The target was a DUF6881 domain-containing protein from Flavobacterium, or possibly one domain of it.

Target sequence: MKYYKINWTHEFIEEPFLVFIEINENGFEEKKIEFYKDSVIKIASNDFERETFLNPDKFYIEDYNYQSYKERISAVEISKIYFNMEWEKAIHMQCTNMPL

Starting minibinder sequence: SIPVADLPVDERRRLFRVFLRSQGYDLDEEEVVRLFFRRKVTGGRAEAERAGRRLPRSLAANLERARALLQ

Structure prediction before any mutation:
């Protein structure tokens, strides 16, 4: 497994600005956390796709390298420990703050 | 032939412009790039919802269709 942090600076309201992903040995997403403006967090895994979806295409870190005057996207590899901390925090927030 | 998913990112973005034109959108380069990254990051959720589909359609599959239109 490999883990990545994606930063996407943009002016859209509807798109995430920070994303964490877990990538399997075949290069596909297994878990994803999306941070949106307004403090909204969306998560996806193979067992849990309600508000967002895992990308069905193979992940290539080099695709996430772009800059213009309107937006920038970059990606860096992160540790498993760092990803798991963010994942557990996001899961707990979904469980405690989810409407009944 | 080389699968679209294995092409360089620049070629995939060029095909994404072709795809957008096939859908009636003639956008400038910066809007094409913006929508390309929206599609990659969110897995195509908005497209699937707009089409009433349960699952997002693969970006790679859409680009294969766009490449076929050029041939």
């Amino acid at each position: 497994m490999k883990y990545y942090k994606i930063n996407w600076t943009h002016e859209f309201i509807e798109e995430p600005f920070l994303v964490f992903i877990e990538i399997n040995e075949n290069g596909f997403e297994e878990k994803k956390i999306e941070f949106y403006k307004d403090s909204v967090i969306k998560i996806a895994s193979n067992d849990f796709e309600r508000e967002t979806f895992l990308n069905p295409d193979k992940f290539y870190i080099e695709d996430y390298n772009y800059q213009s005057y309107k937006e920038r996207i970059s990606a860096v590899e992160i540790s498993k420990i760092y990803f798991n901390m963010e994942w557990e925090k996001a899961i707990h927030m979904q469980c405690t703050n989810m409407p009944l | 032939s080389i699968p679209v998913a294995d092409l360089p990112v620049d070629e995939r973005r060029r095909l994404f412009r072709v795809f957008l034109r096939s859908q009636g959108y003639d956008l400038d380069e910066e809007e094409v790039v913006r929508l390309f990254f929206r599609r990659k990051v969110t897995g195509g959720r908005a497209e699937a919802e707009r089409a009433g589909r349960r699952l997002p359609r693969s970006l790679a599959a859409n680009l294969e269709r766009a490449r076929a239109l050029l041939q």

All structures and binding outcomes described here came from computer predictions, not from measurements.

The first variant changed the binder's Glu30 to Leu, and the modelled interface was about as good as in the starting design. Glu30, in the second helix, had formed a salt bridge with Lys70 in a target loop. Leucine lacked the charge for that pairing and lay against the target's Tyr69 instead. The nonpolar contact may have made up for the ionic one, or neither may have mattered much. The starting design remained the best design so far.

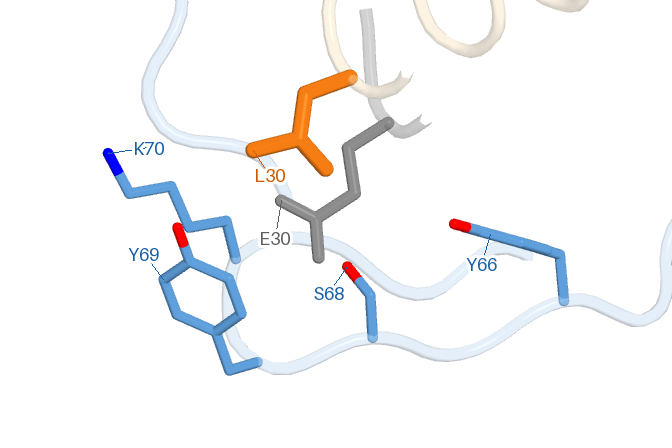
Glu30 to Leu near the target's Tyr69 and Lys70, with the old side chain in gray, the new one in orange and target residues in blue. Dashes in these pictures mark polar contacts in a single prediction; the description keeps to bonds found in a majority of the models.

Changing the binder's Arg38 to Tyr together with Gly43 to Asp gave a predicted loss. From the second helix, Arg38 had formed salt bridges with the target's Glu14 and Glu15, which a neutral tyrosine could not reproduce. Gly43, in the following loop, had only grazed the target's Lys32, Asn55 and Pro56, and aspartate added bulk and charge there. The variant could not be placed reliably on the target, so its contacts were unknown and neither substitution could be singled out. Both were discarded.

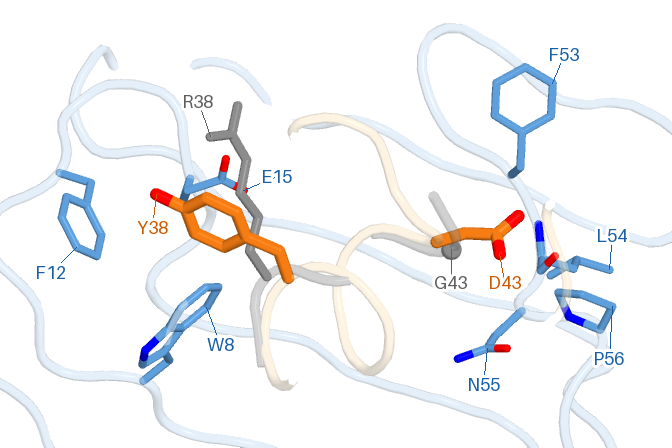
Arg38 to Tyr and Gly43 to Asp, with target residues including Trp8, Glu15, Asn55 and Pro56.

With the binder's Pro56 changed to Arg, the modelled interface deteriorated. The proline, in the loop before the third helix, had rested against the target's Phe53. Proline offers a compact nonpolar surface to an aromatic ring and also restrains the backbone, so a flexible arginine may have cost both the contact and the shape of the loop. No dependable bound structure emerged to test this explanation, and proline was kept.

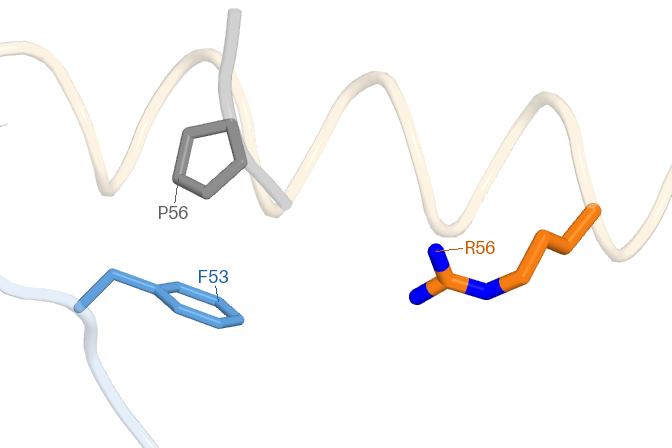
Pro56 to Arg beside the target's Phe53, with the variant overlaid on the earlier design's pose.

The binder's Lys40 to Arg made little difference to predicted binding. Lys40, in the second helix, had lain against the target's Asp63 and Tyr64, pairing its charge with Asp63 while its backbone hydrogen-bonded to Asn55. Arginine preserved the salt bridge, the Tyr64 packing and the backbone bond, and added hydrogen bonds to the target's Tyr64 and the backbone of its Lys58. Nearby, the binder's Phe37 lost touch with the target's Trp8 and met Asp63. The added bonds brought no net benefit, and lysine stayed.

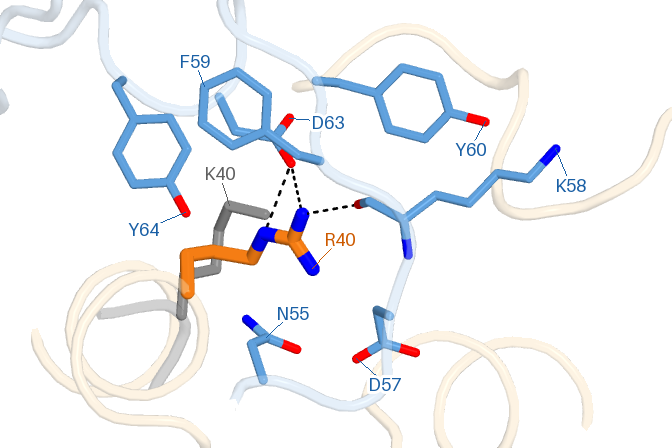
Lys40 to Arg among the target's Asn55, Lys58, Asp63 and Tyr64.

A predicted loss followed the substitution of the binder's Arg45 to Val. This loop arginine had packed against the target's Phe53 and hydrogen-bonded to the backbone of Glu51, although it also lay near the like charge of the target's Lys42. Valine is much shorter and has no side-chain hydrogen-bond donor. Its placement was uncertain, but the result suggested that arginine's reach and bonding were worth more than relief from the repulsion. Arg45 was retained.

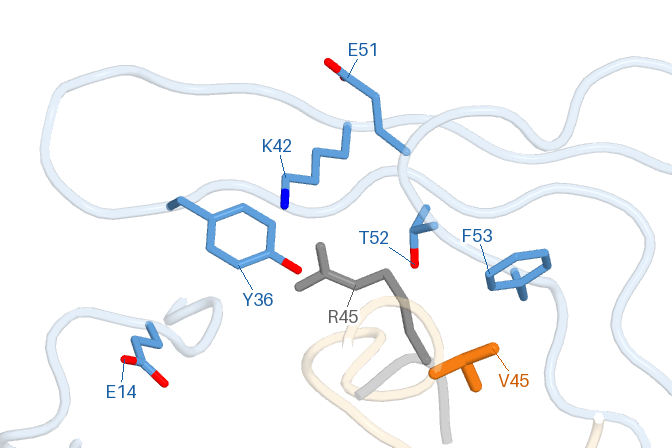
Arg45 to Val near the target's Lys42, Glu51 and Phe53, with the variant overlaid on the earlier design's pose.

When the binder's Val9 to Arg was combined with Arg38 to Tyr, the modelled interface deteriorated. Val9, in the first helix, had made only glancing contact with the target's Asp63. An arginine might in principle have paired with that acid, but the prediction gave no trustworthy arrangement in which to look for it. Removing the Arg38 salt bridges to the target's Glu14 and Glu15 was a plausible cause, though Arg9 could also have contributed. Neither substitution was kept.

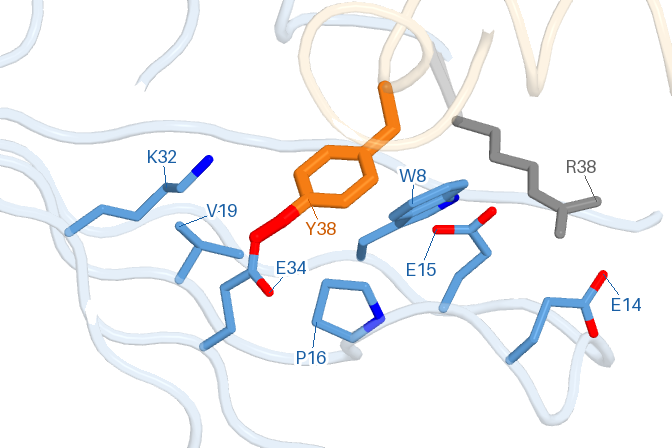
Arg38 to Tyr, with target residues including Trp8, Glu14 and Glu15.

The binder's Glu30 to Arg and Arg38 to Trp, made together, produced a predicted loss. The first put a positive charge where glutamate had paired with the target's Lys70, and the second put a bulky, neutral ring where arginine had paired with Glu14 and Glu15. Either could have disturbed recognition, and with the binding mode unresolved their effects could not be separated. The starting design was still the best design so far.

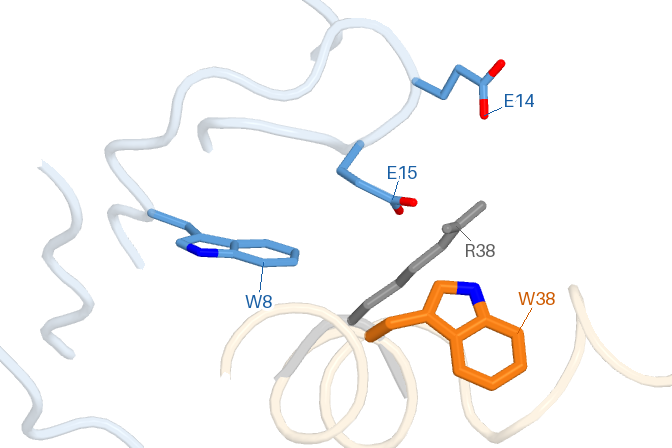
Arg38 to Trp beside the target's Trp8, Glu14 and Glu15.

Changing the binder's Arg12 to Glu left predicted binding about level. In the first helix, a salt bridge to the target's Asp63 became a close approach of like charges. Other contacts shifted too: the binder's Val9 and Arg13 engaged the target's Tyr66 as Val33 left it, while the links from binder Asp6 to target Tyr60 and from binder Glu30 to target Lys70 disappeared. This rearrangement may have absorbed the charge reversal, and the Arg12 salt bridge appeared dispensable. The substitution was not adopted.

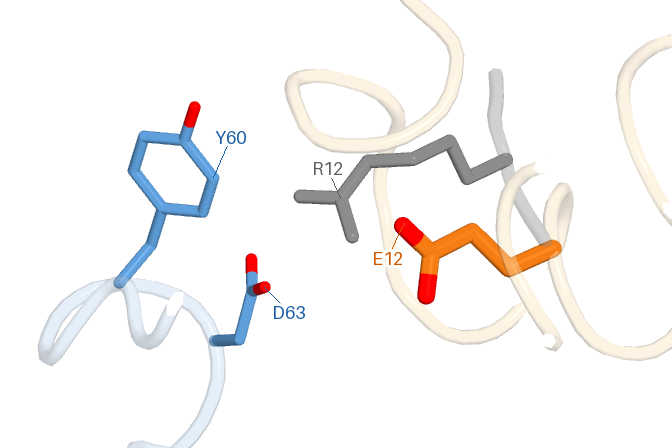
Arg12 to Glu near the target's Tyr60 and Asp63.

The modelled interface deteriorated when the binder's Arg38 to Asp was made alone. A long, positive side chain that had bridged the target's Glu14 and Glu15 gave way to a short, negative one, and no convincing complex was obtained. This variant isolated the importance of position 38. Together with the tyrosine and tryptophan variants, it suggested that the acidic target loop needed a positive partner, with aspartate probably adding repulsion as well. Arg38 stayed.

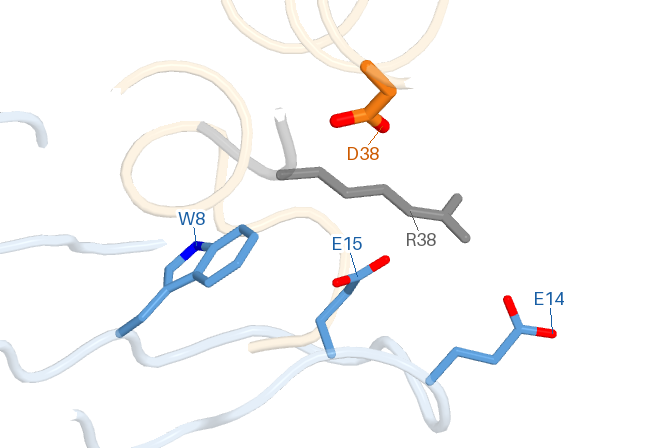
Arg38 to Asp near the target's Trp8, Glu14 and Glu15, with the variant overlaid on the earlier design's pose.

With the binder's Phe37 changed to Trp, the modelled interface improved. From the second helix, phenylalanine had packed against the target's Trp8, Tyr66 and Ile73, all on strands. Tryptophan kept Trp8 and Ile73, met Tyr64 and Glu71 in place of Tyr66, and hydrogen-bonded to Glu71. The binder's Arg13 also formed a salt bridge with that glutamate, although its Asp6, Glu30 and Val33 lost their earlier partners. The broader indole ring probably covered this largely aromatic patch more fully. The variant became the best design so far.

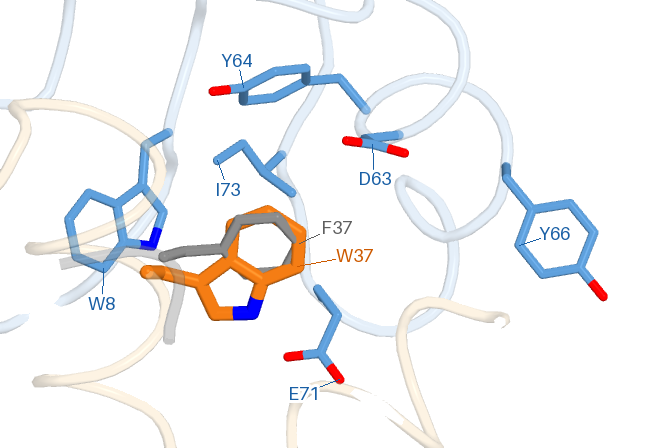
Phe37 to Trp among the target's Trp8, Tyr64, Tyr66, Glu71 and Ile73.

On that background, the binder's Val41 to Ile brought a predicted gain. One helical turn from Trp37, valine had been touching the target's Val19. Isoleucine, larger by a methylene group, also reached the target's Ile6, Trp8, Tyr64 and Ile73, which suggested that it filled spare hydrophobic space in this design. The binder's Glu30 recovered its salt bridge with the target's Lys70, while Trp37 and Arg13 lost their polar links to Glu71, so those links seemed unnecessary. Ile41 joined Trp37 in the best design so far.

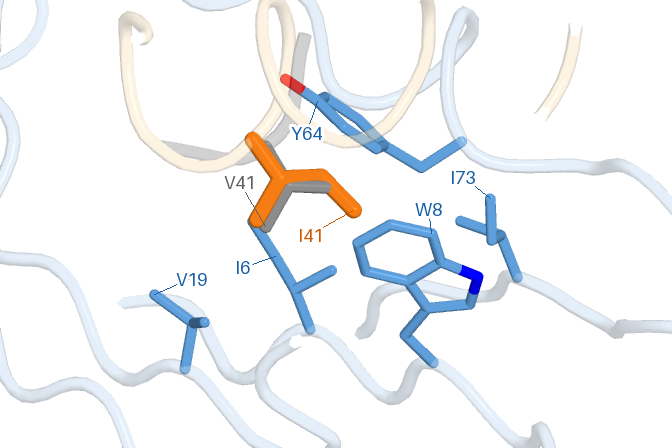
Val41 to Ile among the target's Ile6, Trp8, Val19, Tyr64 and Ile73.

The binder's Val9 to Ser had no clear effect on the modelled interface. Valine had by now settled against the target's Asp63, whereas the smaller, polar serine made no lasting contact. A hydrogen bond from the binder's Glu30 to the target's Tyr69 also vanished. Both contacts evidently contributed little, and Val9 was left in place.

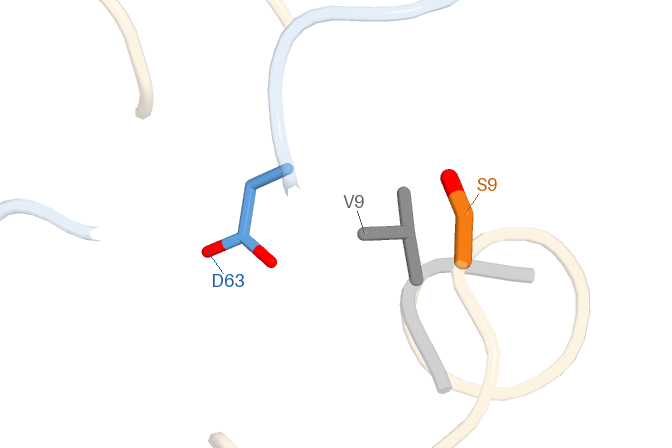
Val9 to Ser near the target's Asp63.

Predicted binding held steady when the binder's Ala46 was changed to Gln. This loop alanine had only brushed the target's Glu51, and glutamine found no consistent partner despite its greater length and its amide. Elsewhere, the binder's Ile41 lost contact with the target's Tyr64. Position 46 seemed to lie at the margin of the interface, and the substitution was not carried forward.

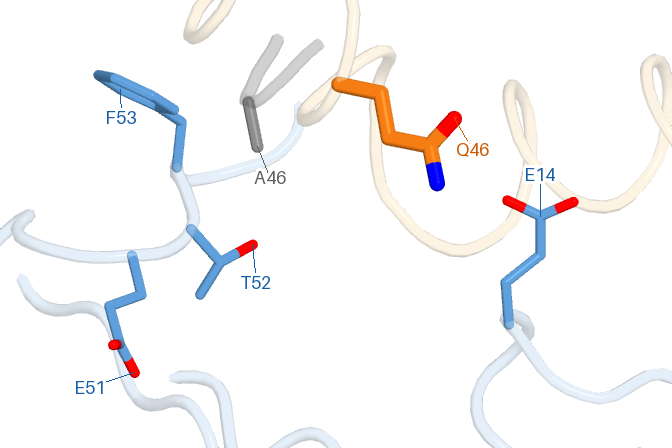
Ala46 to Gln near the target's Glu51, Thr52 and Phe53.

Making the binder's Arg13 to Ile and Ala60 to Glu together yielded a predicted gain. In the first helix, isoleucine packed against the target's Tyr66 as arginine had, but with a wholly nonpolar side chain. In the third helix, Glu60 kept alanine's backbone hydrogen bond to the target's Asp57 and added packing against it, at the price of bringing like charges together. The binder's Ile41 lost its contact with the target's Tyr64. These contacts did not readily explain the result, and neither substitution could be credited alone. Both entered the best design so far.

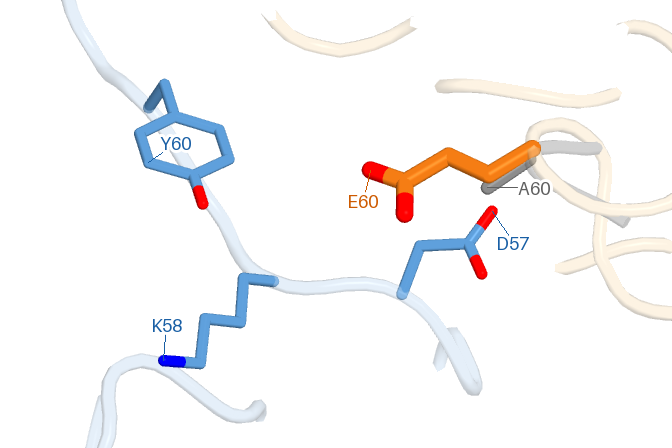
Ala60 to Glu beside the target's Asp57, Lys58 and Tyr60.

Returning the binder's Ile41 to Val left the modelled interface essentially unchanged. In this background isoleucine touched only the target's Trp8 and Val19, and valine reached the same residues. The earlier advantage of the larger side chain therefore seemed to depend on the surrounding design. Ile41 was retained.

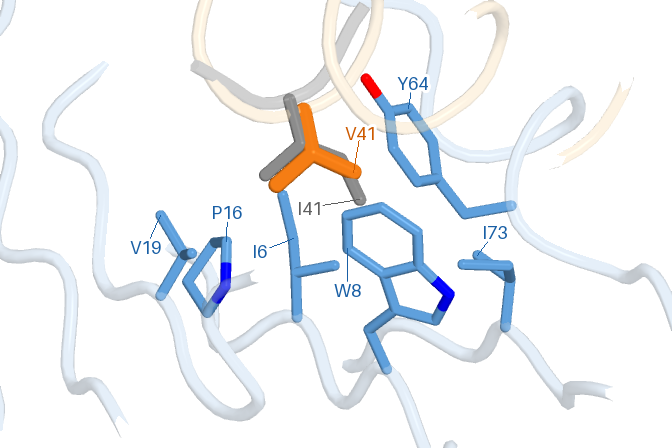
Ile41 to Val, with target residues including Trp8 and Val19.

Neither a predicted gain nor a loss came from the binder's Arg57 to Leu. The loop arginine had lain against the target's Phe53 and hydrogen-bonded to the backbone of Leu54, while leucine made no persistent contact. Arg45 and Pro56 had been sensitive to substitution beside the same target ring, so similar contacts did not imply similar importance. The binder kept Arg57.

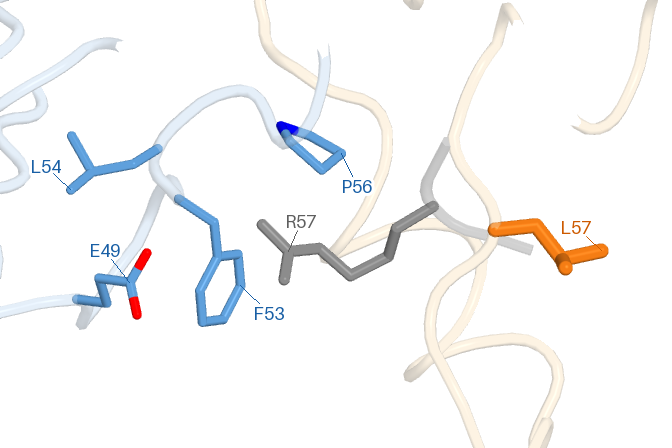
Arg57 to Leu near the target's Phe53 and Leu54.

After the binder's Lys40 was changed to His, the modelled interface was much as before. Histidine replaced the salt bridge to the target's Asp63 with a hydrogen bond and still packed against Asp63 and Tyr64. Its backbone kept the bond to the target's Asn55 and added one to Tyr64, and the binder's Ala5 came to touch the target's Tyr60. Since lysine, arginine and histidine all served, packing and hydrogen-bond donation apparently sufficed without a full positive charge. Lys40 stayed.

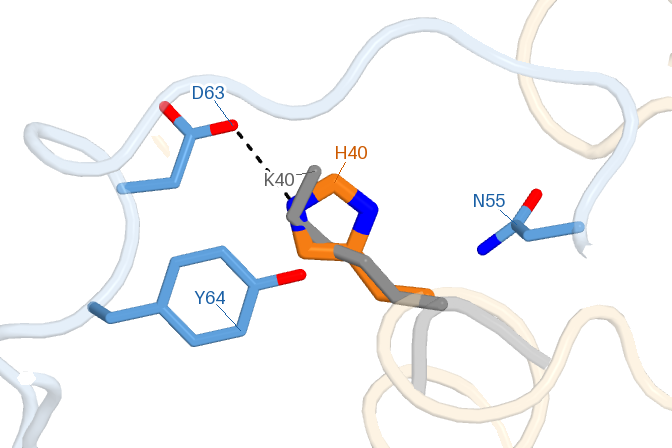
Lys40 to His among the target's Asn55, Asp63 and Tyr64.

The best design overall carried Arg13 to Ile, Phe37 to Trp, Val41 to Ile and Ala60 to Glu. Its interface was modelled with confidence and represented a large predicted gain over the starting design.

Final sequence: SIPVADLPVDERIRLFRVFLRSQGYDLDEEEVVRLFWRRKITGGRAEAERAGRRLPRSLEANLERARALLQ

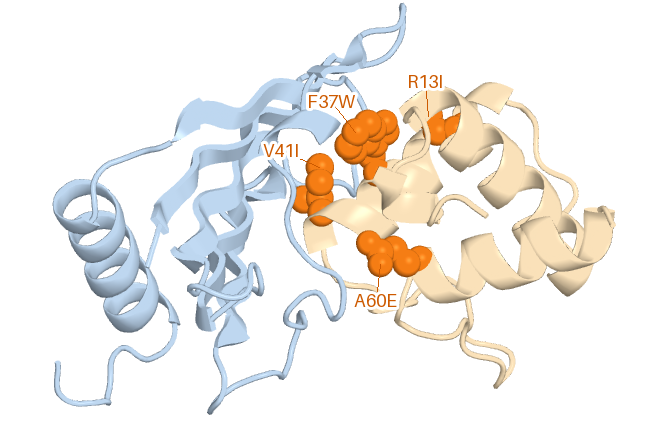
The final complex, with the target in pale blue, the binder in pale orange and the side chains that differ from the start as orange spheres.

For this target, the predictions favored a binder whose second helix set hydrophobic packing beside positive charge. Position 37 was best served by tryptophan, against the target's Trp8, Tyr64, Tyr66 and Ile73. Position 41 suited a branched aliphatic residue against the target's Trp8 and Val19, with isoleucine ahead of valine in one background and level in another. Position 38 called for arginine facing the target's Glu14 and Glu15, which the binder's Arg34 also engaged in the final model. Position 40 accepted lysine, arginine or histidine beside the target's Asp63 and Tyr64.

Beyond that helix, the predictions favored keeping Arg45 and Pro56 in the binder loop near the target's Phe53, and adopting Ile13 and Glu60 as a pair. The backbone of binder residues 59 and 60 held the target's Asp57 in both the starting and final models. Binder positions 9, 12, 30, 46 and 57 tolerated the single substitutions tried. The changes to avoid were an acid at position 38, valine at 45 and arginine at 56, and probably an aromatic ring at 38, although that was tested only alongside other substitutions.